The target was a heavy metal transporter from Allomuricauda, possibly a single domain of that protein. The binder, a nanobody, sat against the target's N-terminal strand, a neighbouring strand and nearby loops, using CDR2 and CDR3. All structures and effects on binding came from computer prediction, not from laboratory tests.

Target sequence: MMATIEIQNLNCGGCANSIKKNLEKLEGVSKIQVNVEKSEVMFEPASELHVEKAKESLKGLGYPAIDDANSISSKARSYMSCATGRLLQH

Starting nanobody: QVQLVESGGGLVQAGGSLRLSCAASGRTFSINAMGWFRQAPGKEREFVAAIRWRRGSTYYADSVKGRFTISRDNAKNTVYLQMNSLKPEDTAVYYCAAARRVPIFIGDSDEYDYWGQGTQVTVSS

Backbone model:
């Protein structure tokens, strides 16, 4: 299961290496890919907690997620999925 | 709040092409991604393609890469799925979906809040 985070302020390939090196330090974050043209960071998280830890690390590096202010992570919406998924089955 | 209306499904011979459309109406300012899922009889719904609204980034399931293209017309709040080189394995009901939040797990149907009624695509051999 690959997570994709659209981030702000990503303008060059050198920034991509910095992002990758810093995220590699995190537990539970693997298969890290950075796409400068799409302004995206992709990775395989061990859990939802690790998605949030990655977002915080990116924010600390100056690359906050596009919806970071007041956002509820898309994975948290997935926890509402039992009821929501049944409503969407049509 | 948001209604999705699909069109363009039908019967086509293997190797042929179809173009699906999905028009969004209502409170469309809240949409941050749109995409297509499909479900064949007896199978789980699977991701096909998606497009992020702000930058227009596109994403595809491995099974359709190189054959399908998702695109959008922002002025009409419409997304399209151009399906080329169709195979019998592409036979399914295709659903348009829209997300209010920027999806983190783009291929996960639970990330999408609004769904169309589905349109049948049948590919004969």
């Amino acid at each position: 299961m690959m997570a994709t985070i659209e981030i702000q302020n990503l303008n060059c390939g050198g920034c991509a290496n910095s992002i990758k090196k810093n995220l590699e330090k995190l537990e539970g974050v693997s298969k890290i890919q950075v796409n400068v043209e799409k302004s995206e960071v992709m990775f395989e998280p061990a859990s939802e907690l690790h998605v949030e830890k990655a977002k915080e690390s990116l924010k600390g590096l100056g690359y906050p997620a596009i919806d970071d202010a007041n956002s509820i992570s898309s994975k948290a919406r997935s926890y509402m999925s039992c009821a929501t998924g049944r409503l969407l089955q049509h | 709040q948001v209604q999705l209306v699909e069109s363009g499904g039908g019967l086509v011979q293997a190797g042929g092409s179809l173009r699906l459309s999905c028009a969004a109406s209502g409170r469309t300012f809240s949409i941050n991604a749109m995409g297509w899922f499909r479900q064949a009889p007896g199978k789980e719904r699977e991701f096909v393609a998606a497009i992020r609204w702000r930058r227009g980034s596109t994403y595809y399931a491995d099974s359709v890469k190189g054959r399908f293209t998702i695109s959008r017309d922002n002025a009409k709040n419409t997304v399209y799925l151009q399906m080329n080189s169709l195979k019998p394995e592409d036979t399914a009901v295709y659903y348009c979906a829209a997300a209010r939040r920027v999806p983190i797990f783009i291929g996960d149907s639970d990330e999408y809040d609004y769904w169309g009624q589905g349109t049948q695509v049948t590919v004969s051999s």

Residues were numbered sequentially along each chain, not by an antibody scheme. Each variant was made from the best design so far, called the parent, and all edits were in the binder.

V102Q replaced a CDR3 valine that only grazed the target's Ile66 and Asp67. Relative to the parent, predicted affinity was raised. Gln102 rested against Ile66, probably because its longer side chain reached a surface that valine could not properly meet. The edit was carried forward.

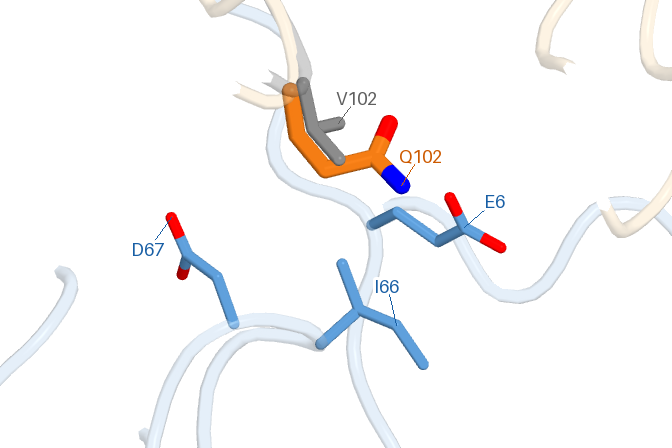
V102Q near the target's Glu6, Ile66 and Asp67, with the old side chain gray, the new one orange and target residues blue. Throughout, dashed lines are the polar contacts of just the one model drawn; the text goes by what most predictions agree on, which may be fewer bonds.

R101T changed the adjacent arginine, which brushed the target's Asp67. Modelled binding was unaffected. Thr101 made no lasting contact, suggesting that the arginine had contributed little despite the opposite charge nearby. The parent stayed.

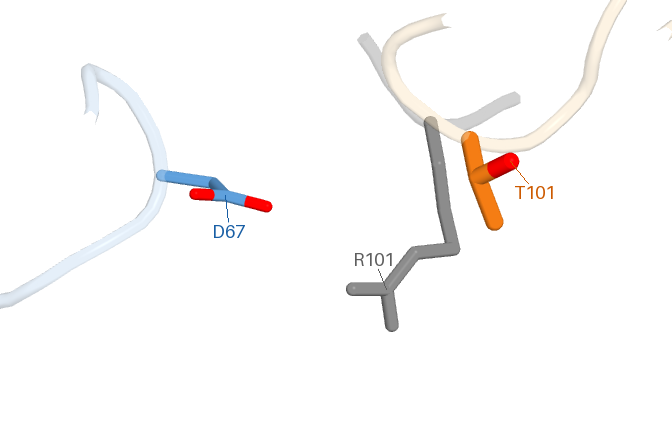
R101T beside the target's Asp67.

S57G removed a CDR2 side chain in faint contact with the target's Lys38 and Glu40. The binder was predicted to bind about as well as before. Gly57 had no steady contact, so the serine had apparently offered little to lose. The edit was not kept.

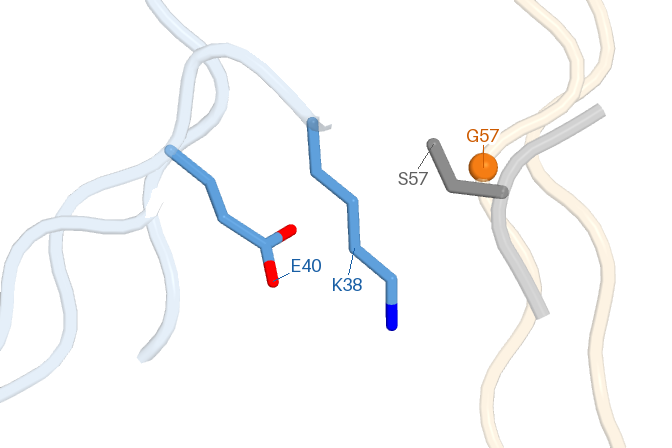
S57G with the target's Lys38 and Glu40.

R55F replaced a CDR2 arginine that lay against the target's Glu6, formed a salt bridge with it, and hydrogen-bonded to Ser39 and the Ile7 backbone. The variant's computed binding fell far short of the parent's. It could not be placed reliably on the target, plausibly because phenylalanine supplies neither the charge nor the hydrogen-bond donors used at this polar spot.

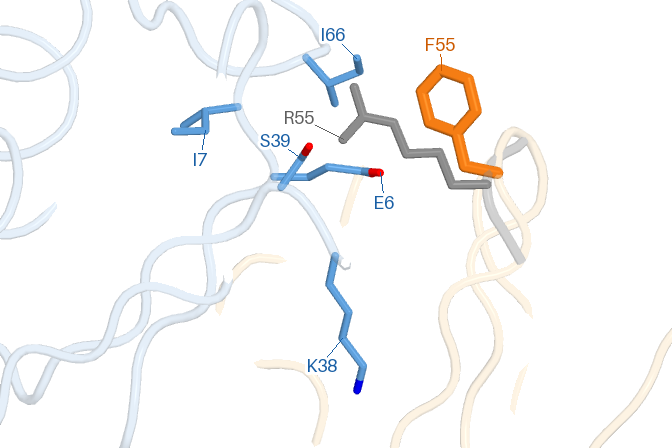
R55F among the target's Glu6, Ile7, Lys38, Ser39 and Ile66.

S57N returned to the serine at the edge of the target's Lys38 and Glu40. Under this edit, predicted affinity went up. Asn57 leaned on Lys38 and hydrogen-bonded to its backbone and to Glu40, although the binder's Ile106 lost its packing against Thr4. The amide seemed to have the reach and polarity to engage this strand. This variant became the parent.

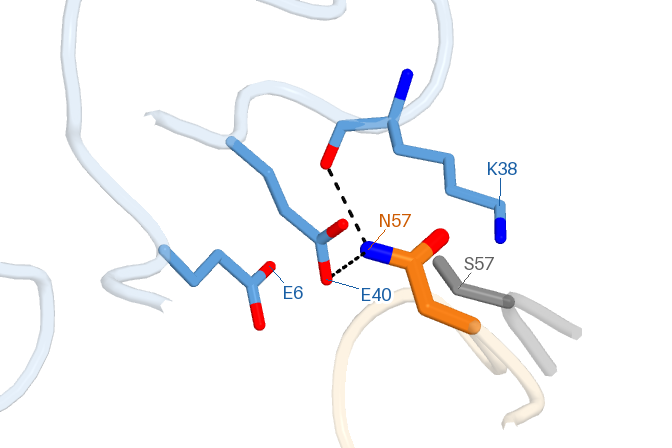
S57N with the target's Glu6, Lys38 and Glu40.

R52V altered a CDR2 arginine that hydrogen-bonded to the target's Thr4 backbone, lay along Glu6 and formed salt bridges with Glu6 and Glu40. By the model's reckoning, the variant was a far weaker binder. Val52 scarcely reached Glu6. Elsewhere in the binder, Tyr59 met Thr4, while Gln102 gained a hydrogen bond to Glu6 and lost contact with Asp67. These shifts apparently could not replace a positive charge between the glutamates.

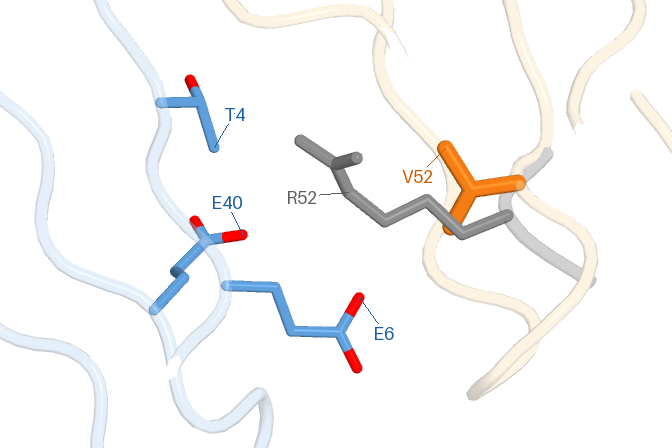
R52V facing the target's Thr4, Glu6 and Glu40.

R54Y exchanged a CDR2 arginine that rested on the target's Ile66. Predicted affinity was raised over the parent's. Tyr54 rested on the same residue. An aromatic ring may have suited that nonpolar side chain better, but the contacts alone did not explain the gain. The edit was adopted.

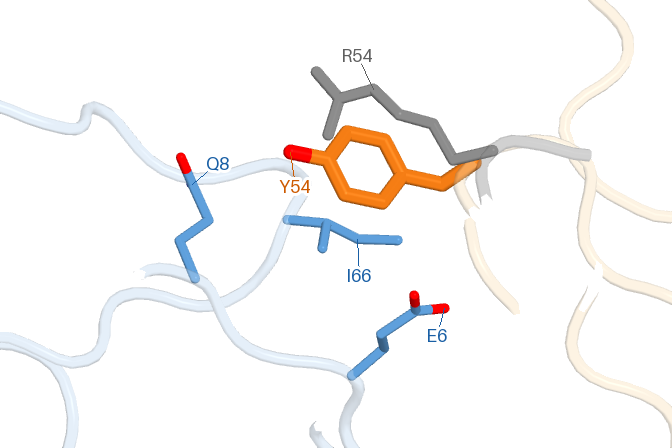
R54Y near the target's Glu6, Gln8 and Ile66.

Y59K, P103K, I104D and F105L came together. In CDR2, Tyr59 had touched and hydrogen-bonded to the target's Glu40. In CDR3, Pro103 had skimmed Thr4, Ile104 had contacted Ala3 and paired backbones with Thr4, and Phe105 had covered Met1, Met2, Ala3 and Pro45. Modelled binding suffered severely, and no dependable pose emerged. Adding charge and shrinking the ring at a largely nonpolar patch were plausible causes, but no single edit could be blamed.

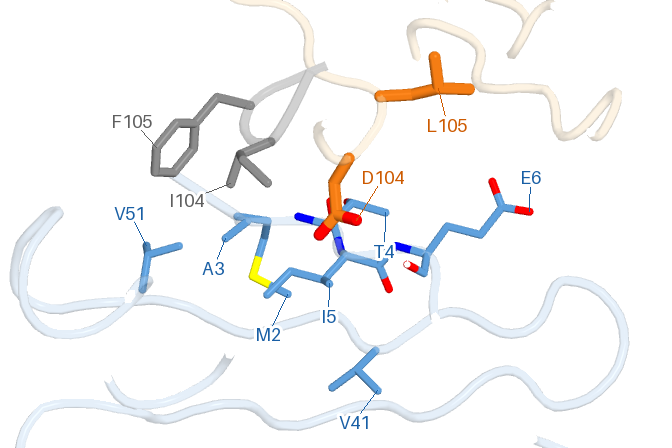
F105L and I104D, laid onto the parent's pose, with the target's Met2, Ala3, Thr4, Ile5, Glu6, Val41 and Val51.

Y59H, on its own, changed the tyrosine that lay against the target's Glu40 and hydrogen-bonded to it. The binder ended up binding far worse in the prediction, with no trustworthy placement. Histidine can also donate a hydrogen bond, but its shorter side chain may have been unable to hold Glu40 in this parent.

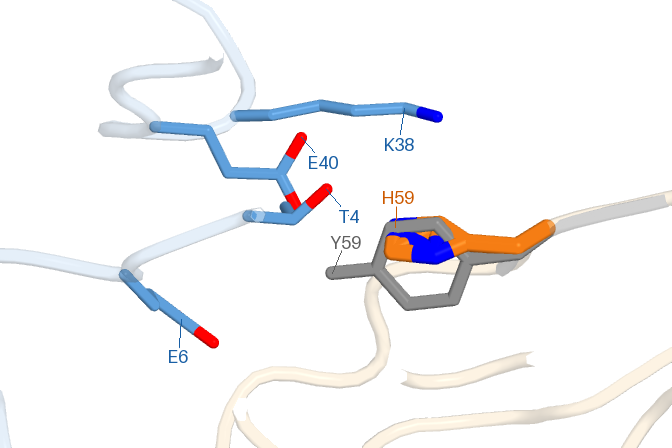
Y59H, laid onto the parent's pose, with the target's Thr4, Glu6, Lys38 and Glu40.

F29D changed a CDR1 phenylalanine that had no stable contact with the target. The variant's computed binding matched the parent's. Asp29 also stayed clear of the target, which likely explained why so large a chemical change mattered so little. The parent was retained.

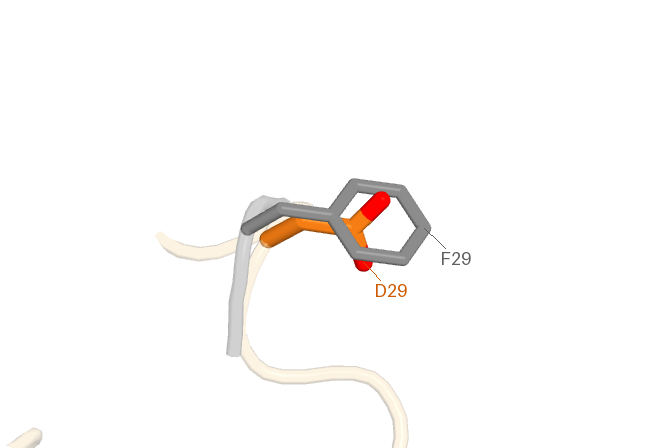
F29D, with no target residue close enough to be drawn.

I104L swapped in an isomer for the isoleucine that touched the target's Ala3 and shared a backbone hydrogen bond with Thr4. Predicted affinity went down sharply. Leu104 kept the backbone bond, but its side chain met Val51 instead of Ala3. Shape seemed to matter here beyond hydrophobicity, perhaps because isoleucine branches close to the backbone and favours a strand-like conformation.

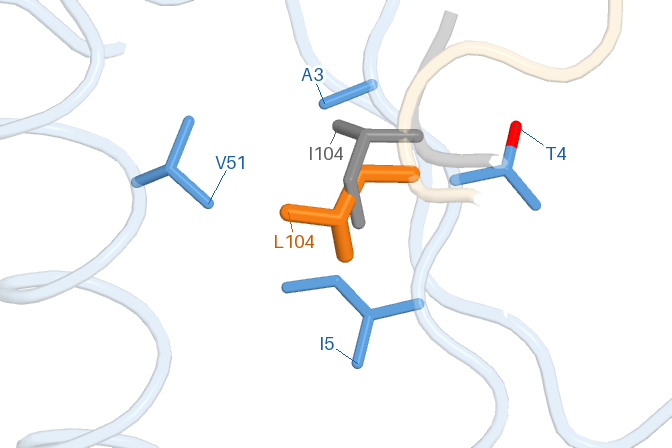
I104L with the target's Ala3, Thr4, Ile5 and Val51.

N57L replaced the asparagine that leaned on the target's Lys38 and hydrogen-bonded to its backbone and to Glu40. The model judged this variant a far weaker binder than the parent. Leu57 touched Glu6 and Lys38 without those bonds. The binder's Arg52 lost its salt bridge to Glu6, and Arg55 traded its contacts with Ile7 and Ser39 for a bond to the Lys38 backbone. Since glycine had been tolerated in place of serine, the damage probably came partly from nonpolar bulk disturbing the neighbouring arginines.

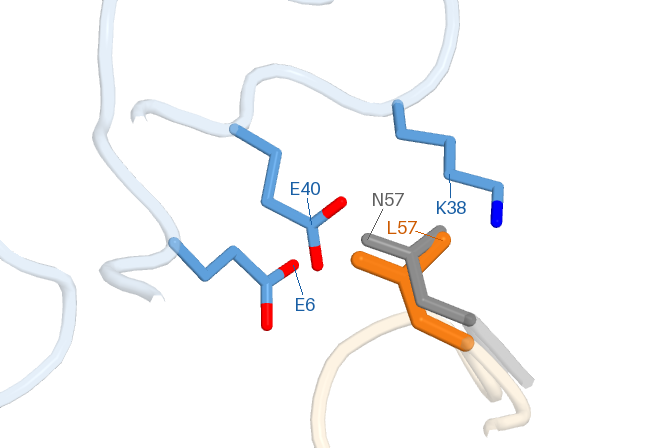
N57L among the target's Glu6, Lys38 and Glu40.

R52W substituted the arginine that bonded to the target's Thr4 backbone and lay along Glu6 in a salt bridge. Relative to the parent, predicted affinity was greatly lowered. Trp52 pressed against Thr4 and Glu6 with neither polar link. The binder's Tyr59 and Ile106 gained contact with Thr4, and Phe105 with Val51, but Asn57 lost its bond to Glu40 and Gln102 left Ile66. Taken with the valine result, this suggested that the position needed arginine's charge and hydrogen bonding, which bulk could not replace.

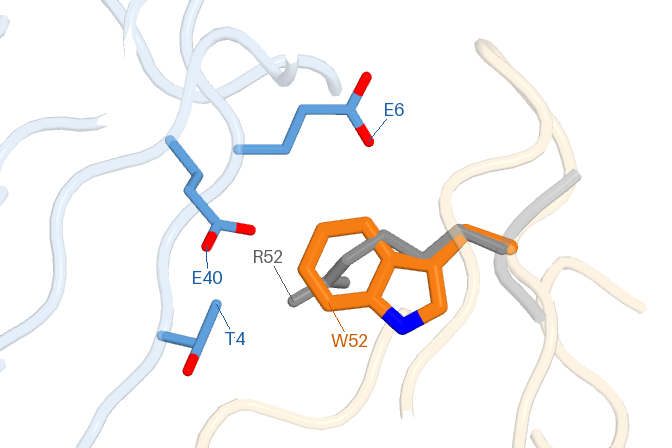
R52W facing the target's Thr4, Glu6 and Glu40.

R52S, R55I, I104R and I106T were combined. Both arginines had formed salt bridges with the target's Glu6, Arg52 also bonding to Thr4 and Arg55 engaging Ile7 and Ser39. Ile104 had contacted Ala3 and the Thr4 backbone, and Ile106 had only brushed Thr4. Modelled binding suffered badly, and the complex had no reliable pose. This fitted the earlier losses at binder positions 52, 55 and 104, though the individual effects could not be separated.

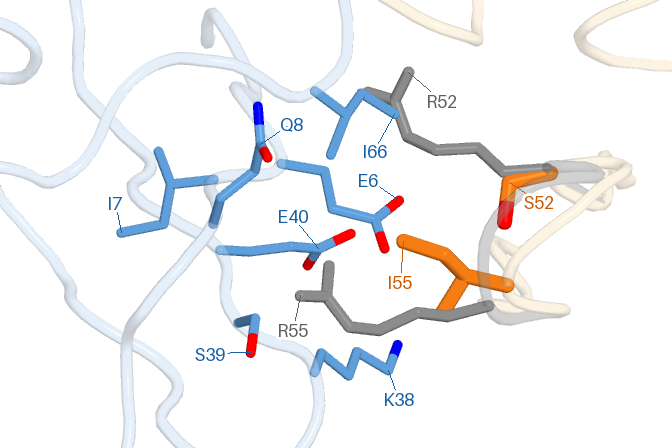
R55I and R52S, laid onto the parent's pose, with the target's Glu6, Ile7, Gln8, Lys38, Ser39, Glu40 and Ile66.

Y54S, T58E, Y59H and P103V were made at once. Tyr54 had rested on the target's Ile66, Thr58 had bonded to Lys38 through its own backbone, Tyr59 had touched and bonded to Glu40, and Pro103 had skimmed Thr4. The binder ended up with better predicted binding. Ser54 kept the Ile66 contact and added a hydrogen bond to Glu6. Glu58 preserved the backbone bond, His59 bonded to Glu40, and Val103 still only skimmed Thr4. Among unedited residues, Arg52 regained its salt bridge to Glu40, Asn57 settled against Glu40, and Gln102 bonded to the Glu6 backbone.

The richer polar network may have accounted for the gain, but no one edit could take the credit. Y59H had been very damaging alone, so its effect apparently depended on the accompanying changes. All four edits were carried forward.

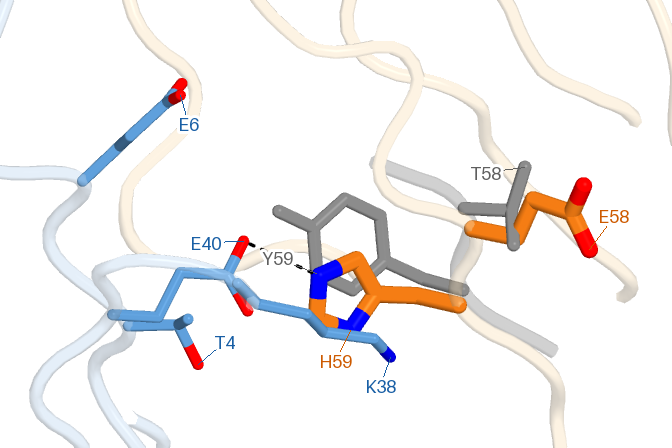
Y59H and T58E with the target's Thr4, Glu6, Lys38 and Glu40.

I104L was tried in this new parent, where the isoleucine touched the target's Ala3 and Ile5 and paired backbones with Thr4. The variant's computed binding underperformed the parent's. Leu104 held the backbone bond and the Ile5 contact but again lost Ala3. The penalty was milder than before, yet it pointed to the same preference for isoleucine's shape.

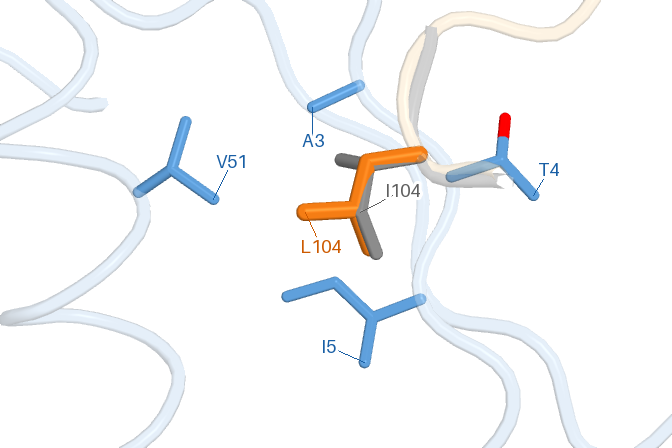
I104L in the new parent, with the target's Ala3, Thr4, Ile5 and Val51.

V103S changed the valine that made only glancing contact with the target's Thr4. Predicted affinity went down steeply. Ser103 touched Thr4 just as lightly, so its own contacts did not explain the drop. The binder's Ile104 gained contact with Val51, but Arg52 and Gln102 no longer lay against Glu6, and Gln102 lost its bond to that residue's backbone. Proline and valine both restrict the backbone more than serine does, so the loop may have loosened.

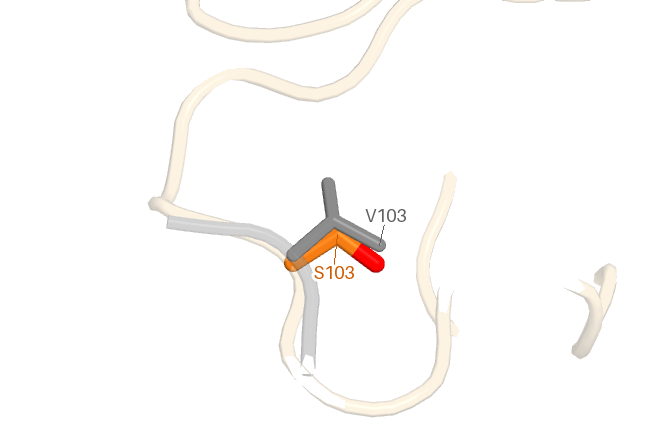
V103S, with no target residue close enough to be drawn.

The best design overall was the variant made with Y54S, T58E, Y59H and P103V. Compared with the start, it carried R54S, S57N, T58E, Y59H, V102Q and P103V. It was predicted to bind far better, with a confidently modelled interface.

Final nanobody: QVQLVESGGGLVQAGGSLRLSCAASGRTFSINAMGWFRQAPGKEREFVAAIRWSRGNEHYADSVKGRFTISRDNAKNTVYLQMNSLKPEDTAVYYCAAARRQVIFIGDSDEYDYWGQGTQVTVSS

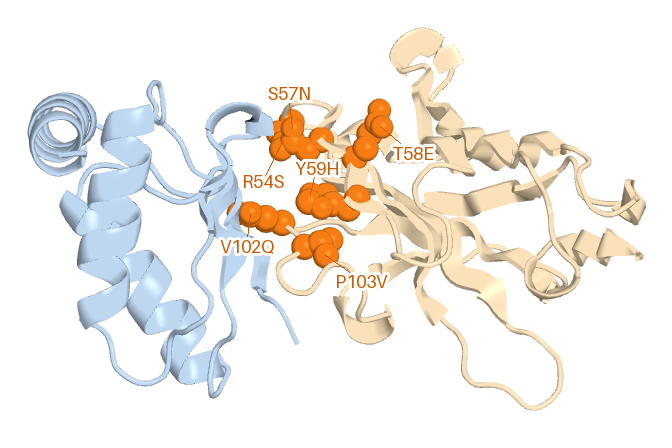
The whole final complex, with the target pale blue, the binder pale orange and the side chains that differ from the start as orange spheres.

The predictions favoured a binder that met the target's Glu6 and Glu40 with positive charge and hydrogen-bond donors. Arg52 and Arg55 were central, also bonding to the Thr4 and Ile7 backbones, respectively. Binder position 57 was best filled by a compact amide engaging Lys38 and Glu40, and position 102 by a glutamine reaching Ile66, Glu6 and Asp67. Ser54, Glu58 and His59 were supported only as a set with Val103.

At the target's N-terminal end, the predictions favoured closely fitted nonpolar side chains. Ile104 lay on Ala3 and Ile5 while pairing backbones with Thr4. Phe105, never edited alone, covered Met1, Met2, Ala3, Pro45 and Val51, and Ile106 rested on Thr4. The changes to avoid were hydrophobic replacements at binder positions 52, 55 and 57, leucine at 104, serine at 103, and histidine at 59 without its companion edits. The edits tried at positions 29 and 101 made little predicted difference.